The target is a sigma24-family RNA polymerase sigma subunit from Persephonella. Its site is mostly helical, a patch of aromatic and aliphatic side chains mixed with polar and charged ones.

Target sequence: MGEKKPWDYVIKFLLNPQNNDEGYWIFYGLFKREFKKYDLLEKNLNSLDLFHDFLIHIIFKNQKWKLNPTIYSKIDDKVVSYIYASLHNFLKTKYREFLAREYSKDEITEYEIDEVSPVILDLIIEAKEIKEKIISSFNQRDIRTICFLLLGDRKYINEEISDDALYQRKSRMKKRLKEFVKENGFSLEGFAYFQKYILKSEICDKLG

Starting minibinder, 74 residues: SVSDGFVRNVARVLRSDNERAKRALRRVLREAGISERDVRAFSRGDARAIREVLSQLDVLSTLAVRKVLAEALG

Predicted complex (target, then binder):
């Protein structure tokens, strides 16, 4: 999260945007660092534009931190945590909105092919590669465990197994999936698309 | 009040050869209702004129200026 002094500058800037020039640049640097973690957003959106959308959001639309009486006297960990969470949640919301656009596109893919950006096509292609690699790399028992782990529904487990044994199997599969993504060079964004839009309908629901 | 760093960064852009950024600054000021006389004084780059104009801006116009500076300097 950073030192209290940088957050004091950020908070002072947010309270008076004409003051504390350093707070603006510190906050933009923080935003860019978090924005880069969302590769799909970085490839499609200008970080400065999105940062200014966030500034408008936090200054005008979200008033809770402005009502905290401790802001003007010293850095309060609650205020810092709130601002950081707001930043993180704003980025997650924009990421979900972008993915939701692609979900609708998948349901009517034939109708919107000409409008699909190259980045979105690359993401869909990667998610289909993830599907094929999972099918070729994991046996059917492991695939059922993946479905249980990622979708949360025990119905995919079609064998008698104790709760303790199932918990251990799930834990080991979580580790194997992290290694699988790393070893094959798949992006987190591609895997998230696979998980949200492809896994259930094209793999898990087709298990016999 | 308007910080010295904010004034200095505006002056840096106005002294540069970045004509796109300079036009963007003038556009923000005109949209904010700054008189043409004050836009011209601002454009000459004097720190006093810059501070005077910036002090007249509301929050949205202030953020618009900061966005131009970030694009030009960042």
């Amino acid at each position: 999260m950073g030192e209290k002094k940088p957050w004091d500058y950020v908070i002072k800037f947010l309270l008076n945007p004409q003051n504390n020039d350093e707070g603006y640049w510190i906050f933009y640097g923080l935003f860019k660092r978090e924005f880069k973690k969302y590769d799909l957003l970085e490839k499609n959106l200008n970080s400065l534009d999105l940062f200014h959308d966030f500034l408008i959001h936090i200054i005008f639309k979200n008033q809770k931190w402005k009502l905290n009486p401790t802001i003007y006297s010293k850095i309060d960990d609650k205020v810092v945590s709130y601002i950081y969470a707001s930043l993180h949640n704003f980025l997650k919301t924009k990421y979900r909105e972008f993915l939701a656009r692609e979900y609708s596109k998948d349901e009517i893919t034939e109708y919107e092919i000409d409008e699909v950006s190259p980045v979105i096509l690359d993401l869909i292609i990667e998610a289909k590669e993830i599907k094929e690699k999972i099918i070729s790399s994991f046996n059917q028992r492991d695939i059922r465990t993946i479905c249980f782990l990622l979708l949360g529904d025990r119905k995919y487990i079609n064998e008698e197994i104790s709760d303790d044994a199932l918990y251990q199997r799930k834990s080991r599969m979580k580790k194997r999936l992290k290694e699988f993504v790393k070893e094959n060079g798949f992006s987190l964004e591609g895997f998230a698309y696979f998980q949200k839009y492809i896994l259930k309908s094209e793999i898990c629901d087709k298990l016999g | 009040s308007v910080s010295d760093g904010f004034v200095r960064n505006v002056a840096r852009v106005l002294r540069s050869d970045n004509e796109r950024a300079k036009r963007a600054l003038r556009r923000v000021l005109r949209e904010a209702g700054i008189s043409e006389r004050d836009v011209r004084a601002f454009s000459r780059g004097d720190a006093r004129a810059i501070r005077e104009v910036l002090s007249q801006l509301d929050v949205l116009s202030t953020l618009a200026v900061r966005k131009v500076l970030a694009e030009a300097l960042g």

The binder lays its fifth helix across the site, from the target's Phe60 to its Trp25 and Leu48, while the binder's N-terminal loop and first helix meet target Gln18, Asn19 and Asp21. All structures and binding effects here are computed, not measured. Each mutant is made from the best design so far, the template, and compared with it.

## V59H and R66E

Does binding survive V59H and R66E intact? No, it is predicted to weaken sharply. In the template's fifth helix, Val59 rests on target Phe60, while Arg66 lies against target Phe13 and Tyr24, hydrogen-bonds to the Pro17 backbone and pairs with Asp21. The mutant cannot be placed reliably. Glutamate may repel that aspartate, though the histidine could also contribute.

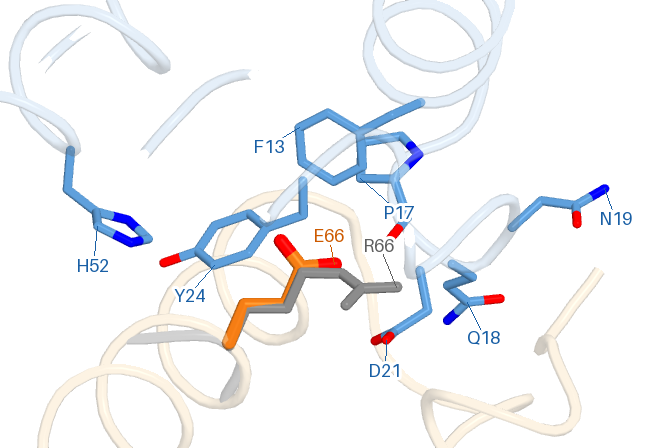
R66E near target Phe13, Asp21 and Tyr24, with the old side chain gray, the new one orange and target residues blue. Each close-up shows one of several predicted models, with close polar atoms joined by dashes; the discussion ignores those that don't recur across predictions.

## K67Q and A70V

Do K67Q and A70V make this a better binder? No, a far worse one in the prediction. Gln67 exchanges lysine's salt bridge to target Asp49 for a hydrogen bond and leaves target Leu48. Val70 meets target Tyr24, Trp25 and Leu48, as alanine does. Lost charge pairing, crowding or both may be responsible.

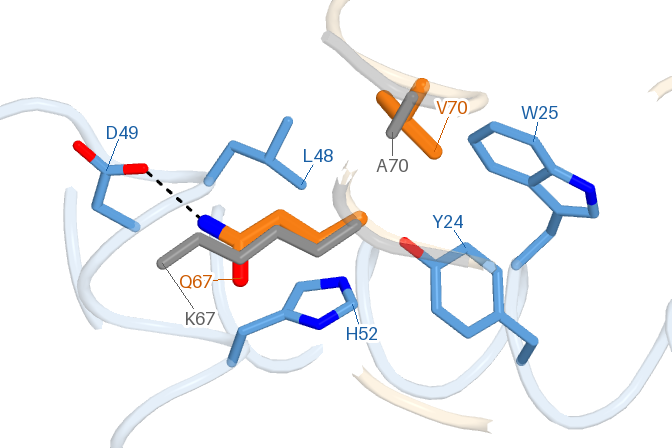
K67Q and A70V beside target Tyr24, Trp25, Leu48 and Asp49.

## S1P and T62R

What do S1P and T62R do to complex formation? It is predicted to be strongly disfavoured. Binder Ser1 only grazes the target, but Thr62, in the fifth helix, sits against target Pro17 and hydrogen-bonds to Gln18. No dependable pose emerges, perhaps because arginine is too long for that spot.

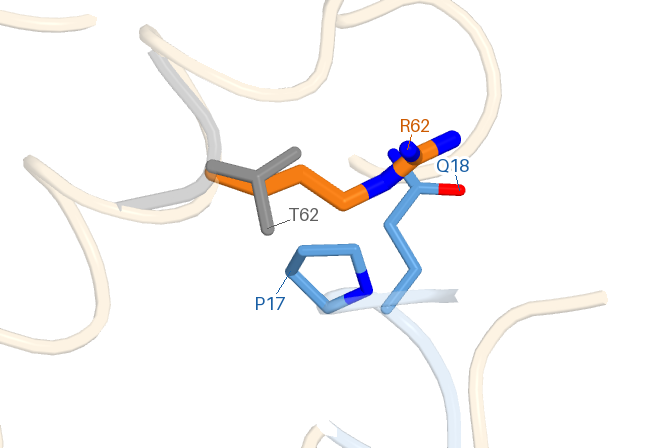
T62R beside target Pro17 and Gln18.

## G5R, F6M and A70G

What's the binding outcome of G5R, F6M and A70G? A predicted reduction. In the first helix, Arg5 reaches target Trp25, but Met6 loses phenylalanine's contact with target Gln18. Gly70 gives up most of alanine's packing. The binder shifts, and its Val2 and Ser3 lose their hold on target Gln18, so the cost seems spread out.

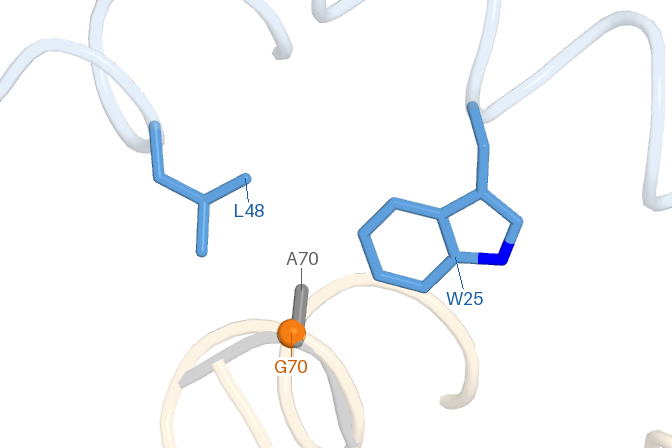
A70G near target Trp25 and Leu48.

## L63Y and R66K

How does the L63Y, R66K mutant bind compared with the template? Far more weakly, as modelled. Binder Leu63 normally nestles against target Leu55 and Ile59, one helical turn from Arg66. The mutant's placement is uncertain. Lysine preserves the charge, making the bulky, more polar tyrosine the likelier problem.

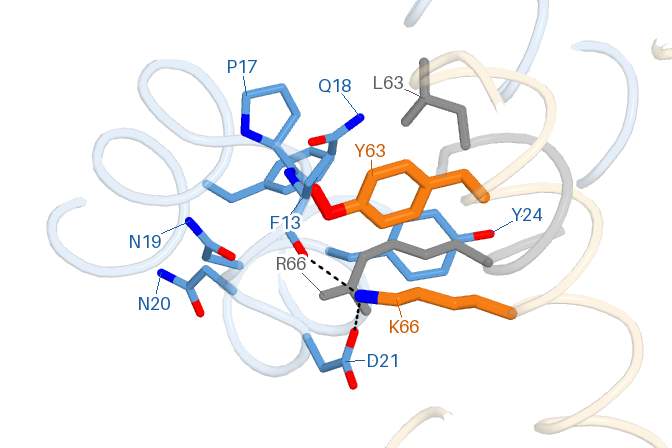
R66K and L63Y with target Phe13, Pro17, Asp21 and Tyr24.

## G5R, F6M and R66Q

Are G5R, F6M and R66Q tolerated without loss of affinity? No, much of the predicted affinity is lost. No convincing complex appears. Glutamine cannot reproduce Arg66's salt bridge to target Asp21, and the Phe6 ring on target Gln18 is gone too, so the causes cannot be separated.

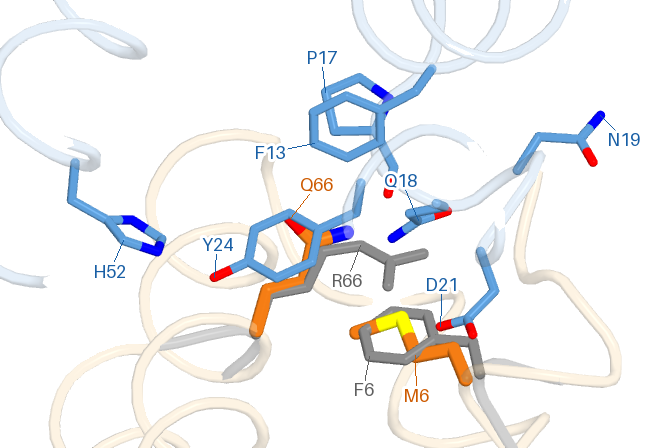
R66Q and F6M around target Gln18, Asp21 and Tyr24.

## L60E, L63R and A70V

Does binding survive L60E, L63R and A70V intact? No, it is expected to weaken greatly. The two binder leucines cover target Leu55, Ile56, Ile59 and Phe60, and the mutant finds no clear seat. Burying charges against this greasy surface is probably costly, and Val70 may add strain.

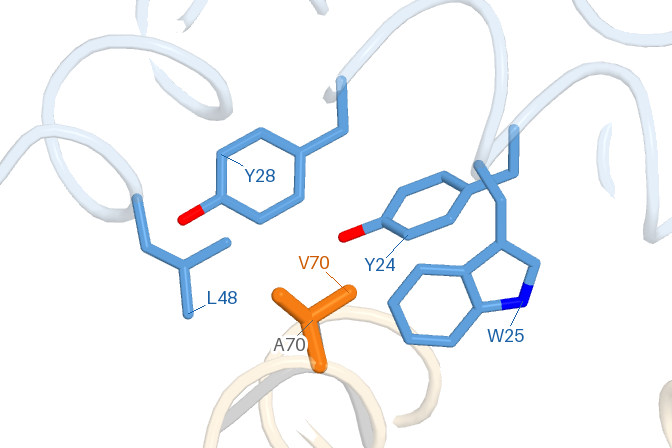
A70V among target Tyr24, Trp25, Tyr28 and Leu48.

## S1E and L63M

Do S1E and L63M make this a better binder? No, a worse one by prediction. Binder position 1 remains peripheral, while Met63 leaves target Leu55 and Ile59 for Phe13 and Pro17. This suggests that leucine's branched shape matters as well as its hydrophobicity.

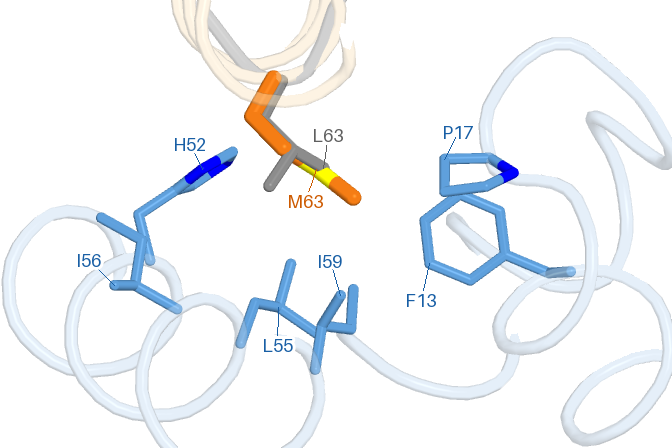
L63M with target Phe13, Pro17, Leu55 and Ile59.

## G5R, R20E and R66K

What do G5R, R20E and R66K do to complex formation? It is predicted to be favoured. Where glycine hardly reaches, Arg5 lies against target Glu22 and forms a salt bridge with Asp21. Lys66 keeps arginine's contacts, and binder Leu63 adds target Phe13. Position 20, in the binder's second helix, makes no lasting contact before or after. The new charge pair may help, but no substitution is isolated. All three enter the template.

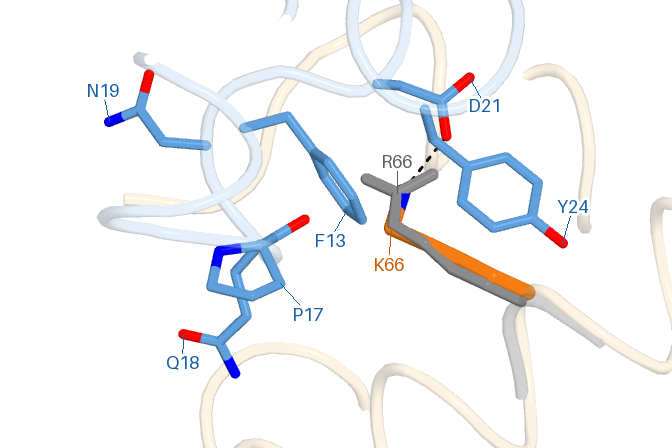
R66K beside target Phe13, Pro17, Asp21 and Tyr24.

## R5K and L57R

What's the binding outcome of R5K and L57R? A computed reduction. Lys5 loses arginine's salt bridge to target Asp21, so charge alone apparently cannot hold that contact. Loop residue 57 keeps its backbone hydrogen bond to target Gln18, but binder Ser3 and Leu54 lose theirs, and binder Asn9 releases target Asp21.

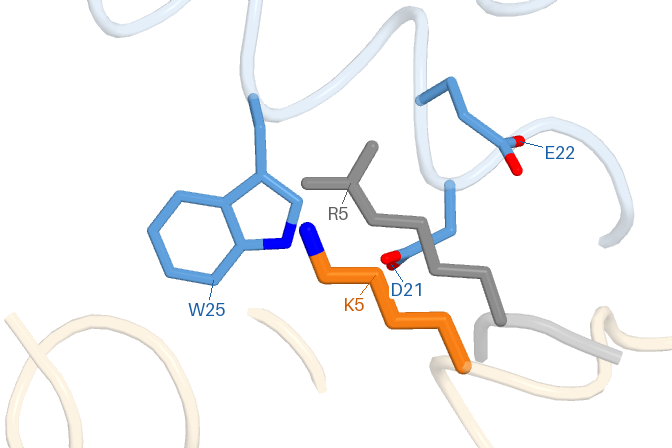
R5K near target Asp21, Glu22 and Trp25.

## F6V, L60R and A70Y

How does the F6V, L60R, A70Y mutant bind compared with the template? It is predicted to bind much more weakly. Valine shrinks the side chain on target Asp21, arginine brings charge toward target Phe60, and tyrosine puts a ring where a methyl meets target Tyr24 and Trp25. Any of these could explain why no trustworthy pose results.

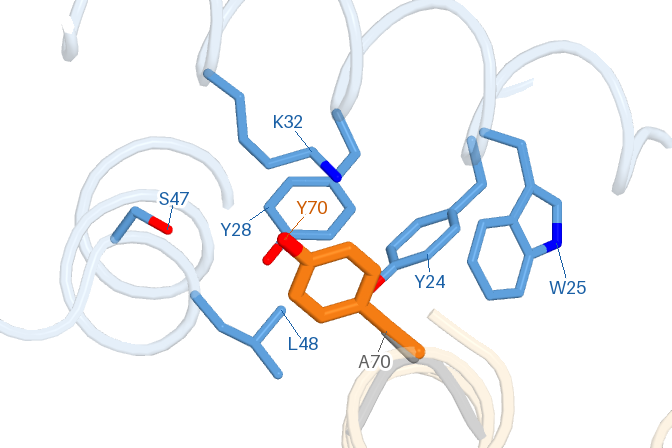
A70Y among target Tyr24, Trp25, Tyr28 and Leu48.

## R5Y and A70S

Are R5Y and A70S tolerated without loss of affinity? No, modelled affinity falls steeply. Tyr5 adds contact with target Trp25 but forfeits the salt bridge, and binder Thr62 loses its packing on target Pro17 and hydrogen bond to Gln18. Ser70 keeps alanine's neighbours, though its hydroxyl may suit those largely nonpolar surroundings poorly.

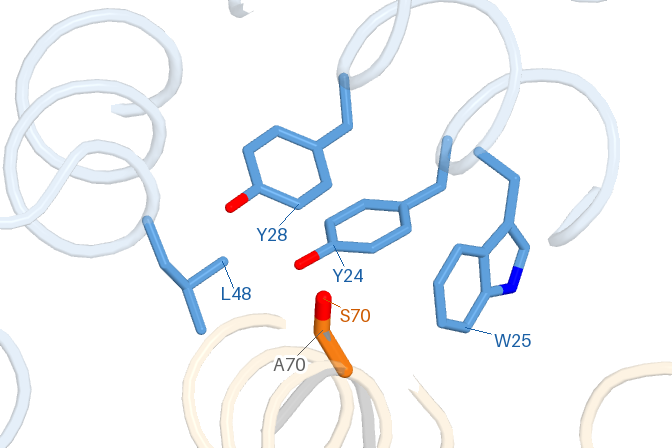
A70S beside target Tyr24, Trp25 and Leu48.

## K67L and A70V

Does binding survive K67L and A70V intact? No, it weakens severely in the prediction. Leucine cannot replace Lys67's salt bridge to target Asp49, and the complex is left ill defined. Both mutants that remove this lysine also carry Val70, so the two effects remain entangled.

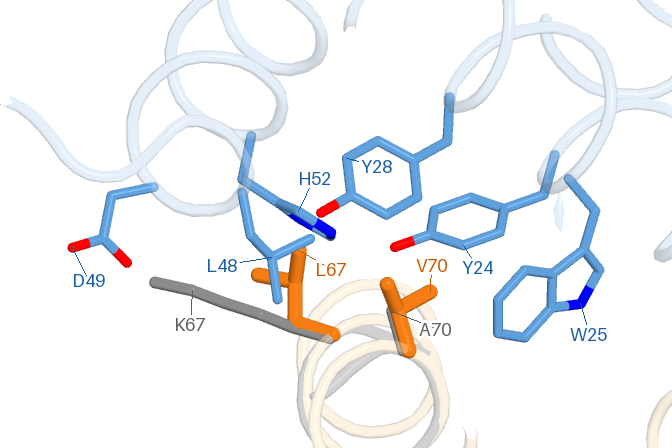
K67L and A70V near target Trp25, Leu48, Asp49 and His52.

## R5G and K66Y

Do R5G and K66Y make this a better binder? Yes, they are predicted to. Both salt bridges to target Asp21 disappear as position 5 returns to glycine. Tyr66, however, lies against target Phe13, Pro17, Asp21 and Tyr24 and keeps the hydrogen bond to the Pro17 backbone. Binder Phe6 regains target Gln18, and binder Leu69 reaches target Trp25. Broader packing plausibly outweighs the lost charges, although neither substitution is tested alone. Both enter the template.

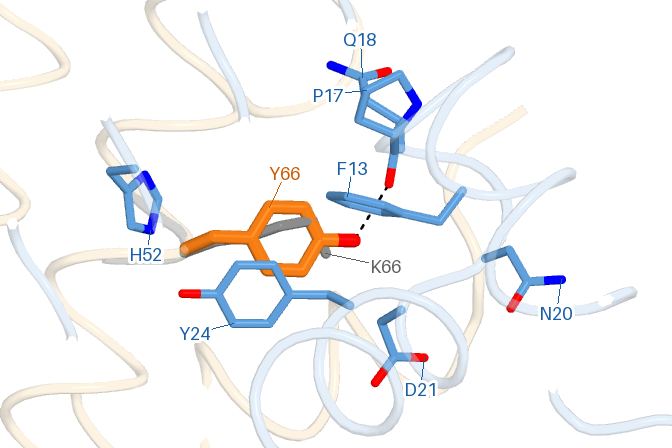
K66Y among target Phe13, Pro17, Asp21 and Tyr24.

## S3K, L63F and Y66I

What do S3K, L63F and Y66I do to complex formation? It is predicted to be heavily disfavoured. The mutant has no well-supported position. Isoleucine lacks the hydroxyl that Tyr66 can offer target Pro17, phenylalanine may crowd target Leu55 and Ile59, and Lys3 could disturb the loop at target Gln18.

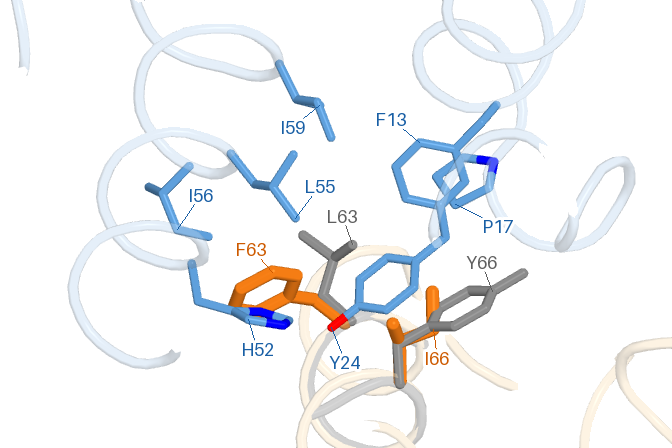
Y66I and L63F with target Phe13, Pro17, Leu55 and Ile59.

## F6K and L69F

What's the binding outcome of F6K and L69F? A large predicted reduction. Lys6 hydrogen-bonds to the backbone of target Gln18 but loses the ring's packing on Gln18 and Asp21, and binder Val2 and Ser3 lose their contacts. Phe69, in the fifth helix, meets target Trp25 as leucine does. The Phe6 ring may therefore help seat the N-terminal loop.

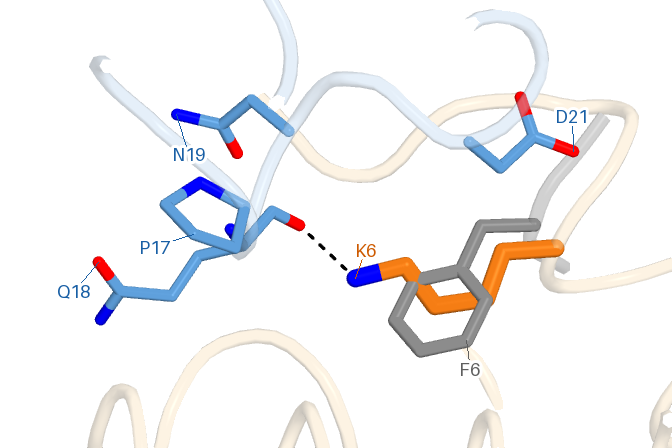
F6K beside target Gln18, Asn19 and Asp21.

## What the target wants

The best design comes from the R5G, K66Y mutant and is predicted to bind far better than the start. It differs from the start only by R20E and R66Y, and the contacts do not explain any contribution from R20E.

Final sequence: SVSDGFVRNVARVLRSDNEEAKRALRRVLREAGISERDVRAFSRGDARAIREVLSQLDVLSTLAVYKVLAEALG

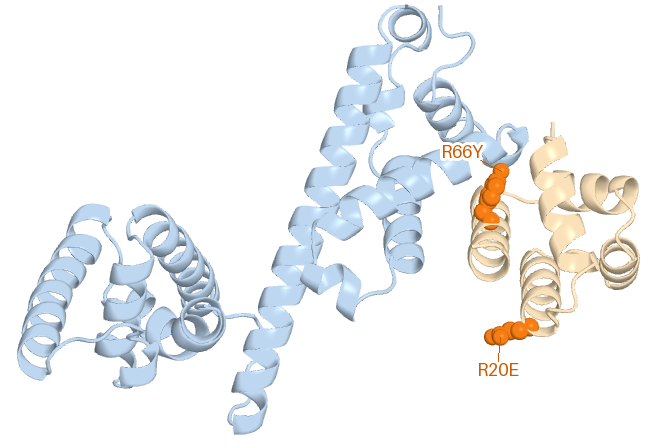
The final complex, target pale blue and binder pale orange, with the changed side chains, Glu20 and Tyr66, as orange spheres.

The predictions favour an interface carried by the binder's fifth helix. At position 66 they favour a side chain that covers target Phe13 and Tyr24 while donating a hydrogen bond to the Pro17 backbone. Tyrosine does this in the best design, with no need for a salt bridge. They also favour aliphatic Val59, Leu60 and Leu63 against target Leu55, Ile59 and Phe60, compact Thr62 at target Gln18, positive Lys67 by target Asp49, and small, nonpolar Ala70 against target Tyr24, Trp25 and Leu48. Beyond that helix, binder Phe6 and the backbones of Ser3, Leu54 and Leu57 hold target Gln18.

The predictions argue against charges on the hydrophobic patch, reshaping binder Leu63, enlarging or shrinking Ala70 or making it polar, and removing the Phe6 ring. Because every mutant combines substitutions, each of these preferences remains an inference.